# Designing a minibinder for riboflavin kinase

The target is riboflavin kinase from an Actinomycetes bacterium.

Target sequence: MSNGLAEPIVSFLITGVVERGDQRGRTLGMPTANVAVARHAAFPDEGVYAGVVTLADRSRHCAAVSIGRRPTFYAEGFELCEAHLLDFEGDLYGQQIEVLLTHHLRGQTRFDGIDDLIQQMRDDCDLARRSVNIDFDADIE

Starting binder sequence: MTDSEKSFAVFMFENAYPESEDDELARILAEYGSEFAADLLWELADRIGSEEAYRIAEEYEEEQ

All structures and binding effects here are computed predictions, not laboratory measurements.

## 1. Y54F and E61Y

Do Y54F and E61Y make the design a weaker predicted binder?

Yes, it is predicted to be weaker, so the starting design stays. Both swaps lie in the binder's fourth helix. Phe54 rests on the target's Arg24 as tyrosine did, while Tyr61 loses glutamate's faint contact with target Arg26. Removing a negative charge near arginine may matter, but neither swap is tested alone.

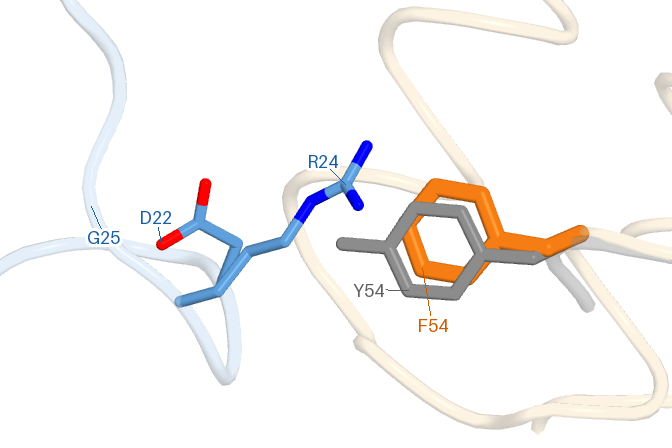
Y54F, with the old side chain in gray, the new one in orange and target Asp22, Arg24 and Gly25 in blue. Only one of the repeated predictions is pictured each time, with dashes for its possible hydrogen bonds; a bond that most other predictions lack is treated as absent in the text.

## 2. E14G

E14G: keep or toss, binding-wise?

Keep; predicted binding improves, making this the best design so far. In the binder's first helix, Glu14 lay against target Arg70, whereas Gly14 hydrogen-bonds to it through the backbone. Glycine's flexibility may allow that approach, though contacts are also gained and lost elsewhere.

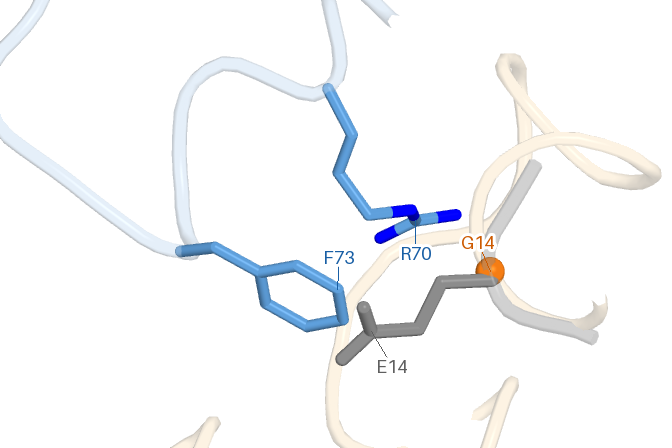
E14G beside target Arg70 and Phe73.

## 3. D3E

Is the D3E variant worth pursuing for binding?

Not for binding; the prediction is about the same, so Asp3 stays. This first-helix residue touches the target's Thr27 and Pro31. The longer glutamate keeps the charge and the Pro31 contact and hydrogen-bonds to Thr27, with no evident benefit.

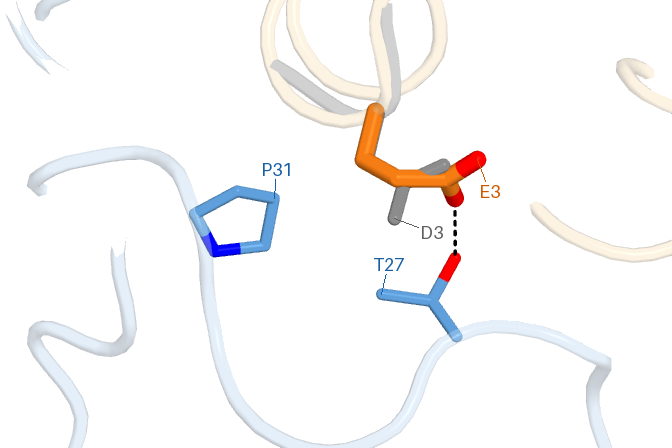
D3E beside target Thr27 and Pro31.

## 4. Y32T and E51V

Plainly, do Y32T and E51V help or harm binding?

They harm predicted binding greatly and are dropped. In the binder's second helix, Tyr32 hydrogen-bonded to the backbone of target Phe111 and covered Gly113 and Ile114; the short threonine reaches only Ile114. In the fourth helix, Val51 cannot form glutamate's salt bridge with target Arg24. Either loss could be responsible.

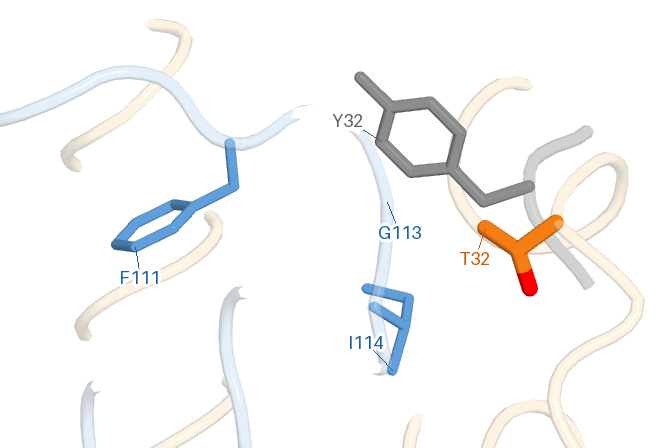
Y32T with target Phe111, Gly113 and Ile114.

## 5. F8N and G49N

Do F8N and G49N disrupt association with the target?

Yes, predicted association suffers badly, and neither is kept. The binder's Phe8, in the first helix, sat against target Ala64, Val65, Ser66, Glu82, His84 and Met121, while its loop residue Gly49 only grazed target Asp22. The variant cannot be placed reliably, so its contacts are unknown. Trading a well-packed ring for a small polar amide is the likelier cause, though this step cannot establish that.

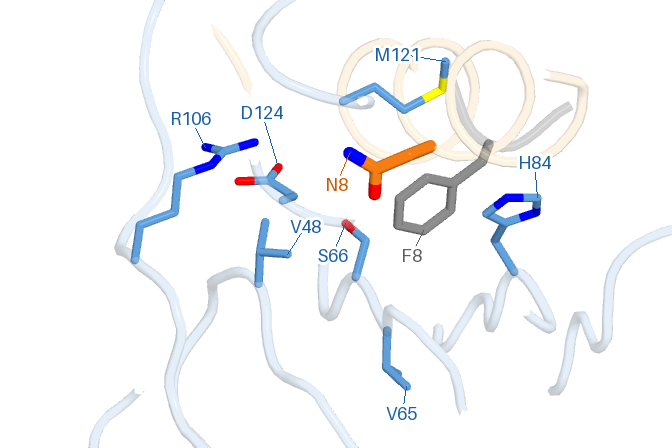
F8N laid onto the earlier design's pose, near target Val65, Ser66, His84 and Met121.

## 6. L29F

Please excuse the basic question, but what does L29F do to affinity?

It sharply reduces predicted affinity, so Leu29 stays. Both side chains meet target Ile114 from the second helix. With phenylalanine, however, binder Ser34 leaves Ile114, and binder Asp46 loses its packing and backbone hydrogen bond with target Asp22. The bulkier ring may shift how the binder sits.

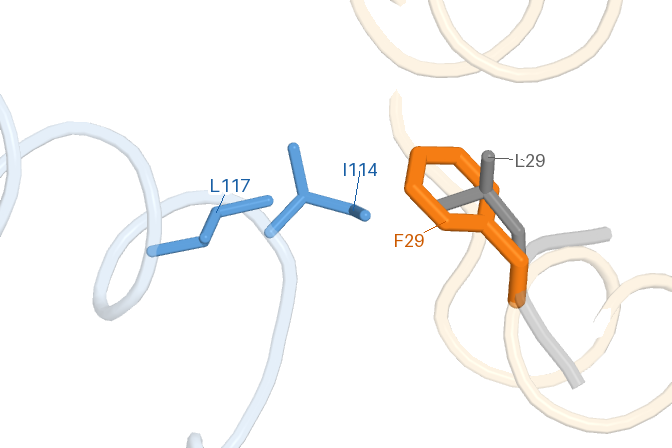
L29F beside target Ile114 and Leu117.

## 7. F8I

Does F8I make the design a weaker predicted binder?

Yes, a far weaker one in the model, and the swap is discarded. Ile8 retains the target's His84 and Met121 but loses Ala64, Val65, Ser66 and Glu82. Nearby, binder Asp3 and Ser4 lose contacts with target Pro31. Being hydrophobic is apparently not enough here: the site seems to need the reach and flat face of the ring.

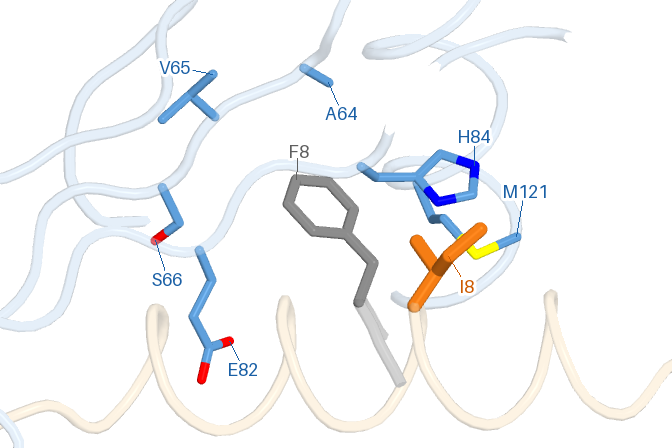
F8I among target Ala64, Val65, Ser66, Glu82, His84 and Met121.

## 8. A16S and L44E

A16S with L44E: keep or toss?

Toss; computed binding is much worse. The binder's Ala16, ending the first helix, touched target Phe111 and made a backbone hydrogen bond to Arg110. Its Leu44, in the third helix, leaned on target Phe73. No trustworthy arrangement emerges for the variant. Polar groups may suit these aromatic neighbours poorly, but the two effects cannot be separated.

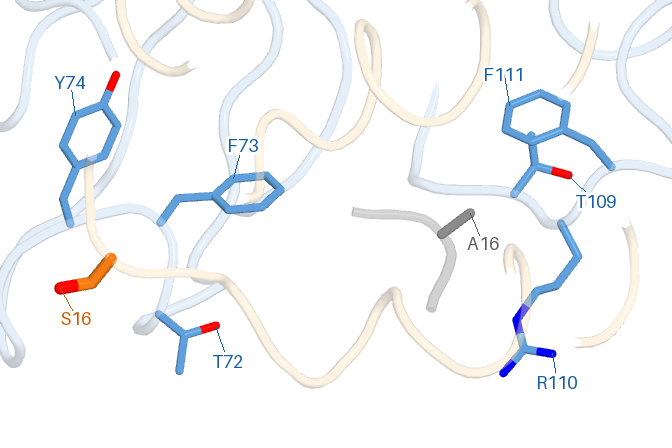
A16S laid onto the earlier design's pose, near target Phe73, Arg110 and Phe111.

## 9. S20L and Y32M

Is the variant with S20L and Y32M worth pursuing?

Yes, it is predicted to bind better, and both swaps join E14G in the best design so far. The binder's loop residue Leu20 keeps serine's backbone hydrogen bond to target Arg70. Its Met32 still covers target Gly113 and Ile114, though tyrosine's hydrogen bond to Phe111 is gone. Flexible methionine may fit that surface more comfortably, but the contacts do not explain the gain or show which swap supplies it.

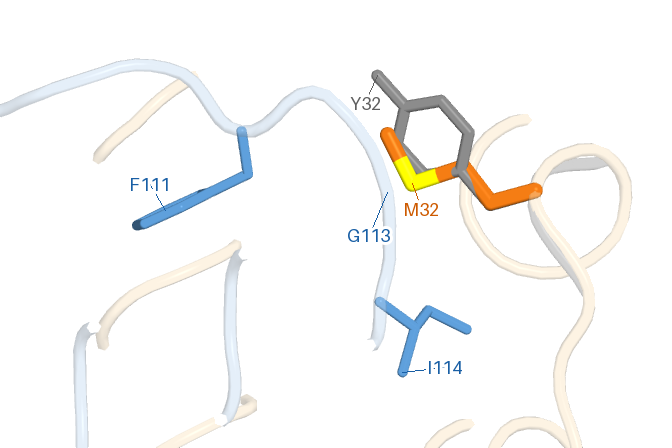
Y32M with target Phe111, Gly113 and Ile114.

## 10. A16G

In plain terms, does A16G help or harm binding?

It harms modelled binding, so Ala16 remains. Alanine rests on the target's Phe111; glycine gives that up and makes a backbone hydrogen bond to target Arg110. The bond seems a poor substitute for the methyl group's packing, and glycine may also loosen the end of the helix.

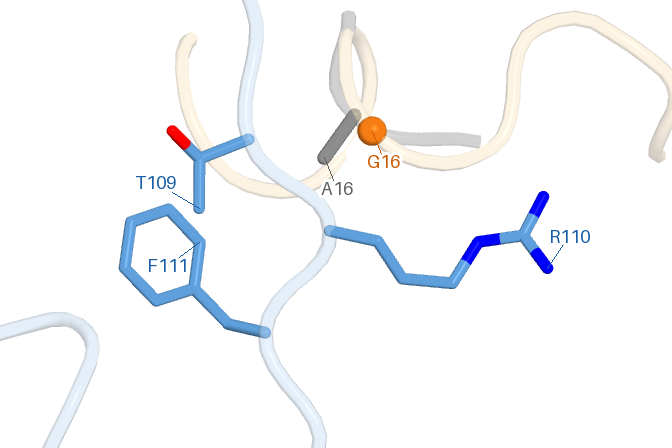
A16G beside target Thr109, Arg110 and Phe111.

## 11. R47K

Does R47K disrupt association with the target?

No, predicted association is essentially unaffected, and Arg47 is retained. From the third helix, lysine preserves the salt bridge to target Glu82 and adds contact with Phe73. Either positive side chain appears to serve.

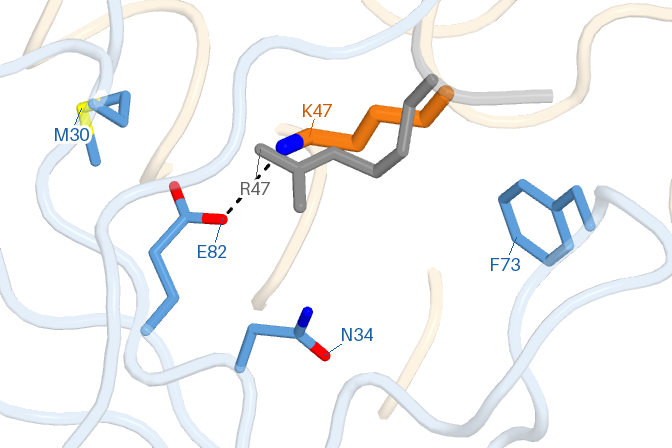
R47K with target Met30, Asn34, Phe73 and Glu82.

## 12. D3E and F11M

What do D3E and F11M do to affinity?

They reduce predicted affinity and are set aside. Binder Glu3 keeps target Pro31 but loses Thr27. Further along the first helix, Phe11 lay against target Ser66, Leu80 and Glu82; methionine keeps Glu82 but trades the others for Phe73 and Tyr74. Since D3E alone made little difference on an earlier design, losing the ring is the more probable cause.

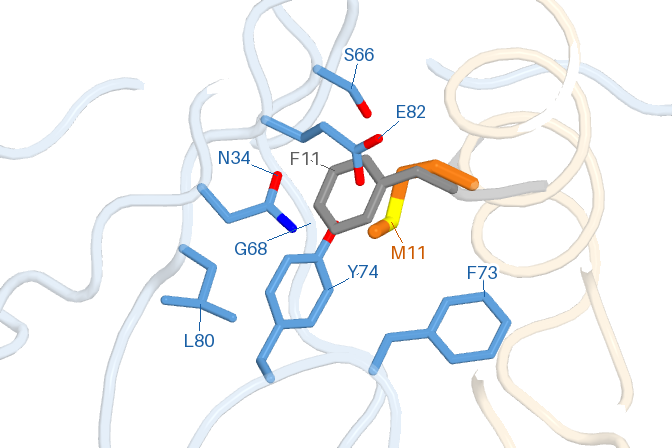
F11M among target Ser66, Phe73, Tyr74, Leu80 and Glu82.

## 13. A38I and E43V

Do A38I and E43V make the design a weaker predicted binder?

No, computed binding is about unchanged, and neither third-helix swap is adopted. Binder position 38 has no lasting target contact with either side chain. Val43 replaces glutamate's hydrogen bond to target Thr27 with simple packing, while binder Asp46 picks up a hydrogen bond to Thr27, which may compensate.

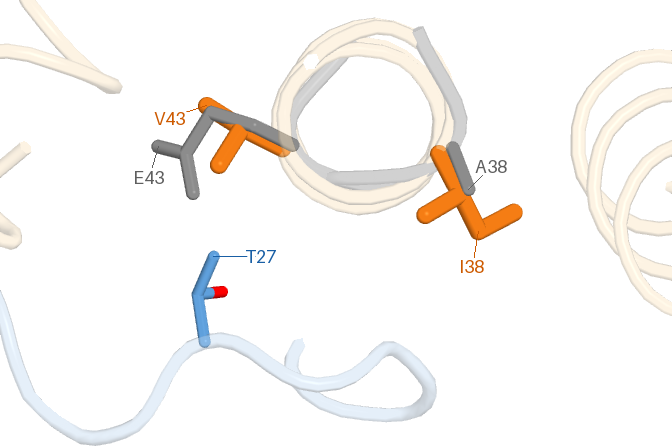
E43V and A38I, shown with target Thr27.

## 14. M12L and E43V

M12L with E43V: keep or toss, binding-wise?

Either, as predicted binding hardly moves; the best design so far stands. In the first helix, Met12 touched the target's Phe111, Leu117 and Met121, whereas leucine touches Val48 and Met121. Binder Val43 only brushes target Thr27, without glutamate's hydrogen bond. One set of hydrophobic contacts may be standing in for another.

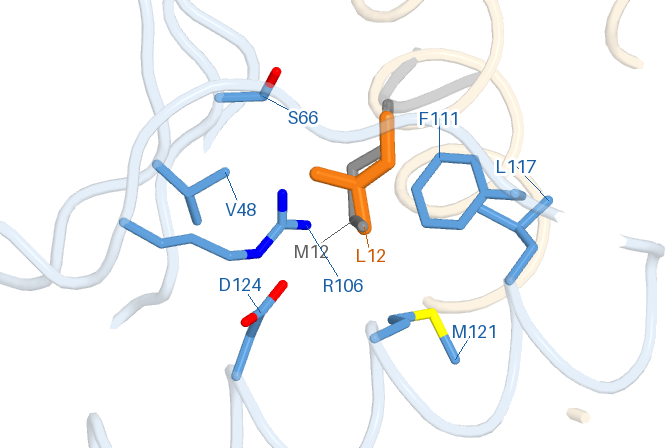
M12L among target Val48, Phe111, Leu117 and Met121.

## 15. S4Y

Is the S4Y variant worth pursuing for binding?

No, it is expected to bind worse. Ser4, early in the binder's first helix, hydrogen-bonds to the target's His84 and the backbone of Pro31. Tyrosine lies against target Met30 and Pro31 but makes neither bond, and binder Met12 loses touch with target Phe111 and Leu117. The large ring probably displaces the helix at a spot that suits a small hydroxyl.

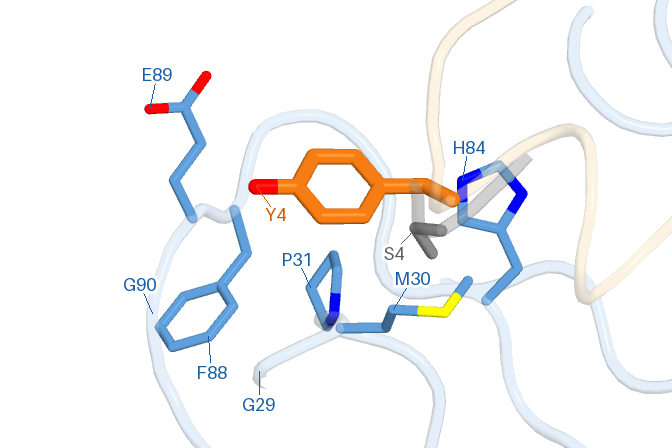
S4Y near target Met30, Pro31 and His84.

## 16. D3P and M32L

Put simply, do D3P and M32L help or harm binding?

They harm it in the prediction, and both are dropped. Binder Pro3 keeps target Pro31 but loses Thr27. Binder Leu32 covers target Gly113 and Ile114 as methionine did, while binder Met12 loses target Phe111. Proline's rigid backbone or leucine's branched shape could be at fault; the contacts do not settle which.

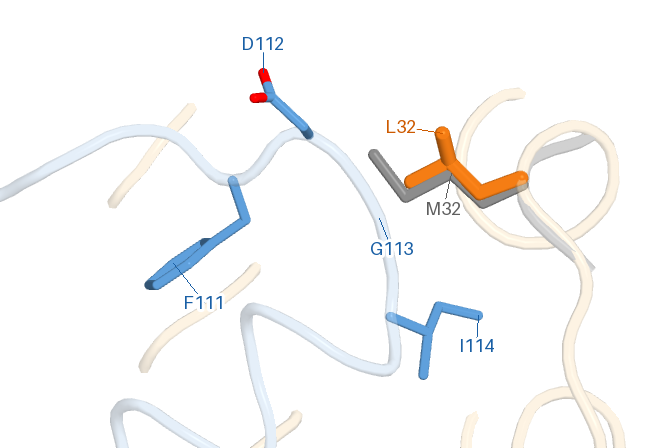
M32L with target Phe111, Asp112, Gly113 and Ile114.

## 17. M12L

Does M12L alone disrupt association with the target?

No, modelled association is much the same, and Met12 stays. Leucine again exchanges the target's Phe111 and Leu117 for Val48 while holding Met121. Binder Phe11 loses contact with target Ser66 and Leu80 at no clear cost, so those lost contacts alone may not explain step 12.

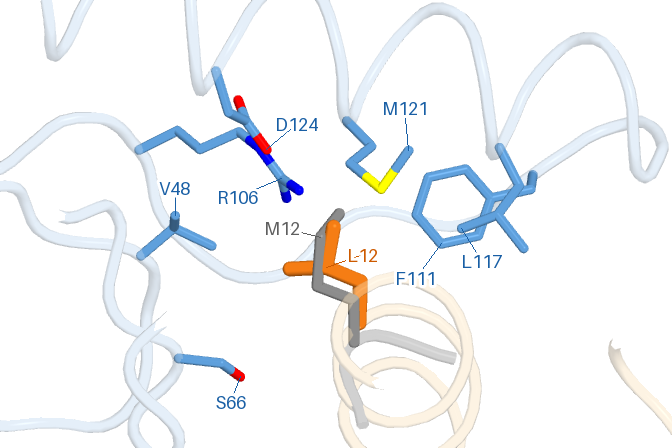
M12L with target Val48, Ser66, Phe111, Leu117 and Met121.

## 18. S4Y and M32I

A basic question again: what do S4Y and M32I do to affinity?

They reduce predicted affinity steeply, and neither is kept. Binder Tyr4 touches target Met30, Pro31, Thr32 and His84 and hydrogen-bonds to the backbone of Gly90, but again lacks serine's bonds. Binder Ile32 holds target Ile114 and loses Gly113. S4Y alone cost less, which suggests that isoleucine adds to the damage, perhaps because, like threonine, it branches close to the backbone.

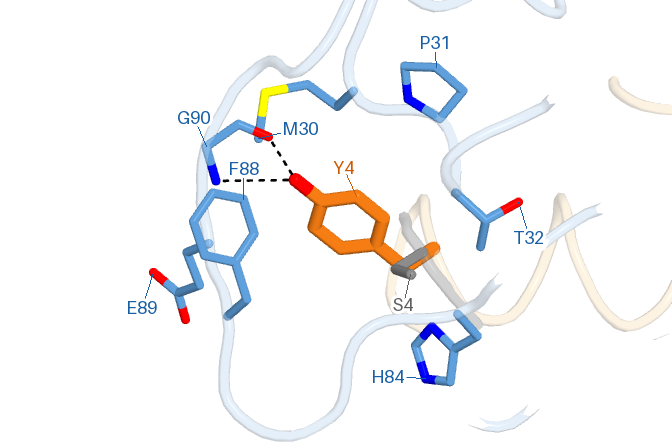
S4Y among target Met30, Pro31, Thr32, His84 and Gly90.

## 19. E21S

Does E21S make the design a weaker predicted binder?

No, predicted binding is about unchanged, and Glu21 stays. This binder loop position only skims target Arg70 with either side chain, so its charge appears to contribute little.

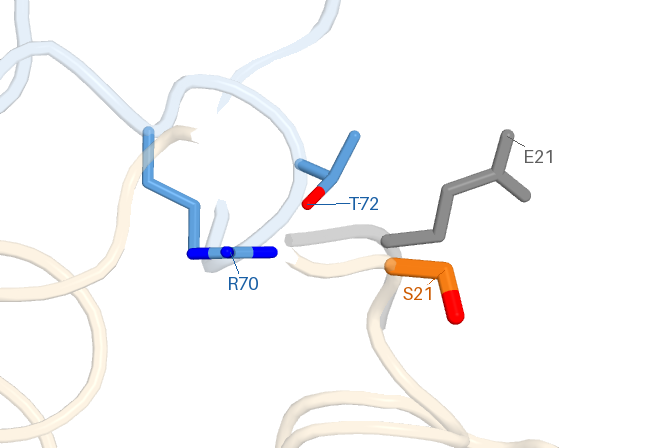
E21S beside target Arg70 and Thr72.

## The resulting design

The best design overall carries E14G, S20L and Y32M. It is predicted to bind far better than the start, and its interface is modelled with confidence.

Final binder sequence: MTDSEKSFAVFMFGNAYPELEDDELARILAEMGSEFAADLLWELADRIGSEEAYRIAEEYEEEQ

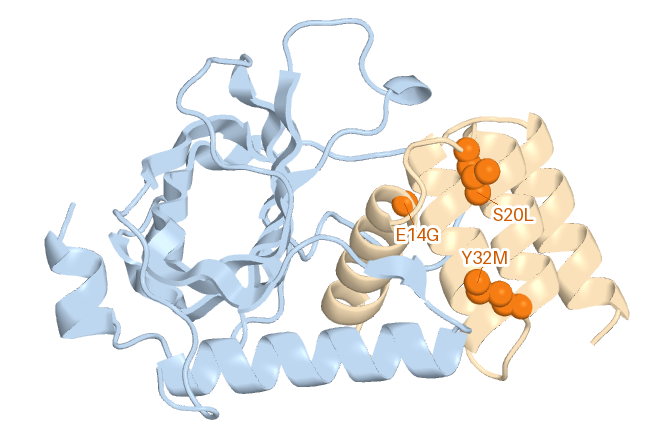
The whole final complex, with the target in pale blue, the binder in pale orange and the side chains that differ from the start as orange spheres.

## What does this target want from a binder?

The predictions favor a closely fitted first helix. Its centrepiece is the aromatic Phe8, set against the target's strand residues 64 to 66, Glu82 and His84, along with Met121. Around it, the binder does best with a small hydrogen-bonding serine at 4, probably a ring at 11, glycine at 14 for a backbone bond to target Arg70, and alanine at 16 against target Phe111. Position 12 accepts methionine or leucine.

Facing the target's Ile114, the predictions favor leucine at binder position 29 and methionine at 32, the latter tested only alongside Leu20. The binder also pairs charges: Asp22 with target Arg70, Glu51 with target Arg24, and arginine or lysine at 47 with target Glu82. Binder positions 21, 38 and 43 tolerate the swaps tried.

The predictions argue against removing the ring at 8, putting bulky rings at 4 or 29, and stripping the methyl group at 16. Less certainly, because the swaps came in pairs, they disfavor branched side chains at 32 and polar ones at 16 and 44, beside the target's Phe111 and Phe73.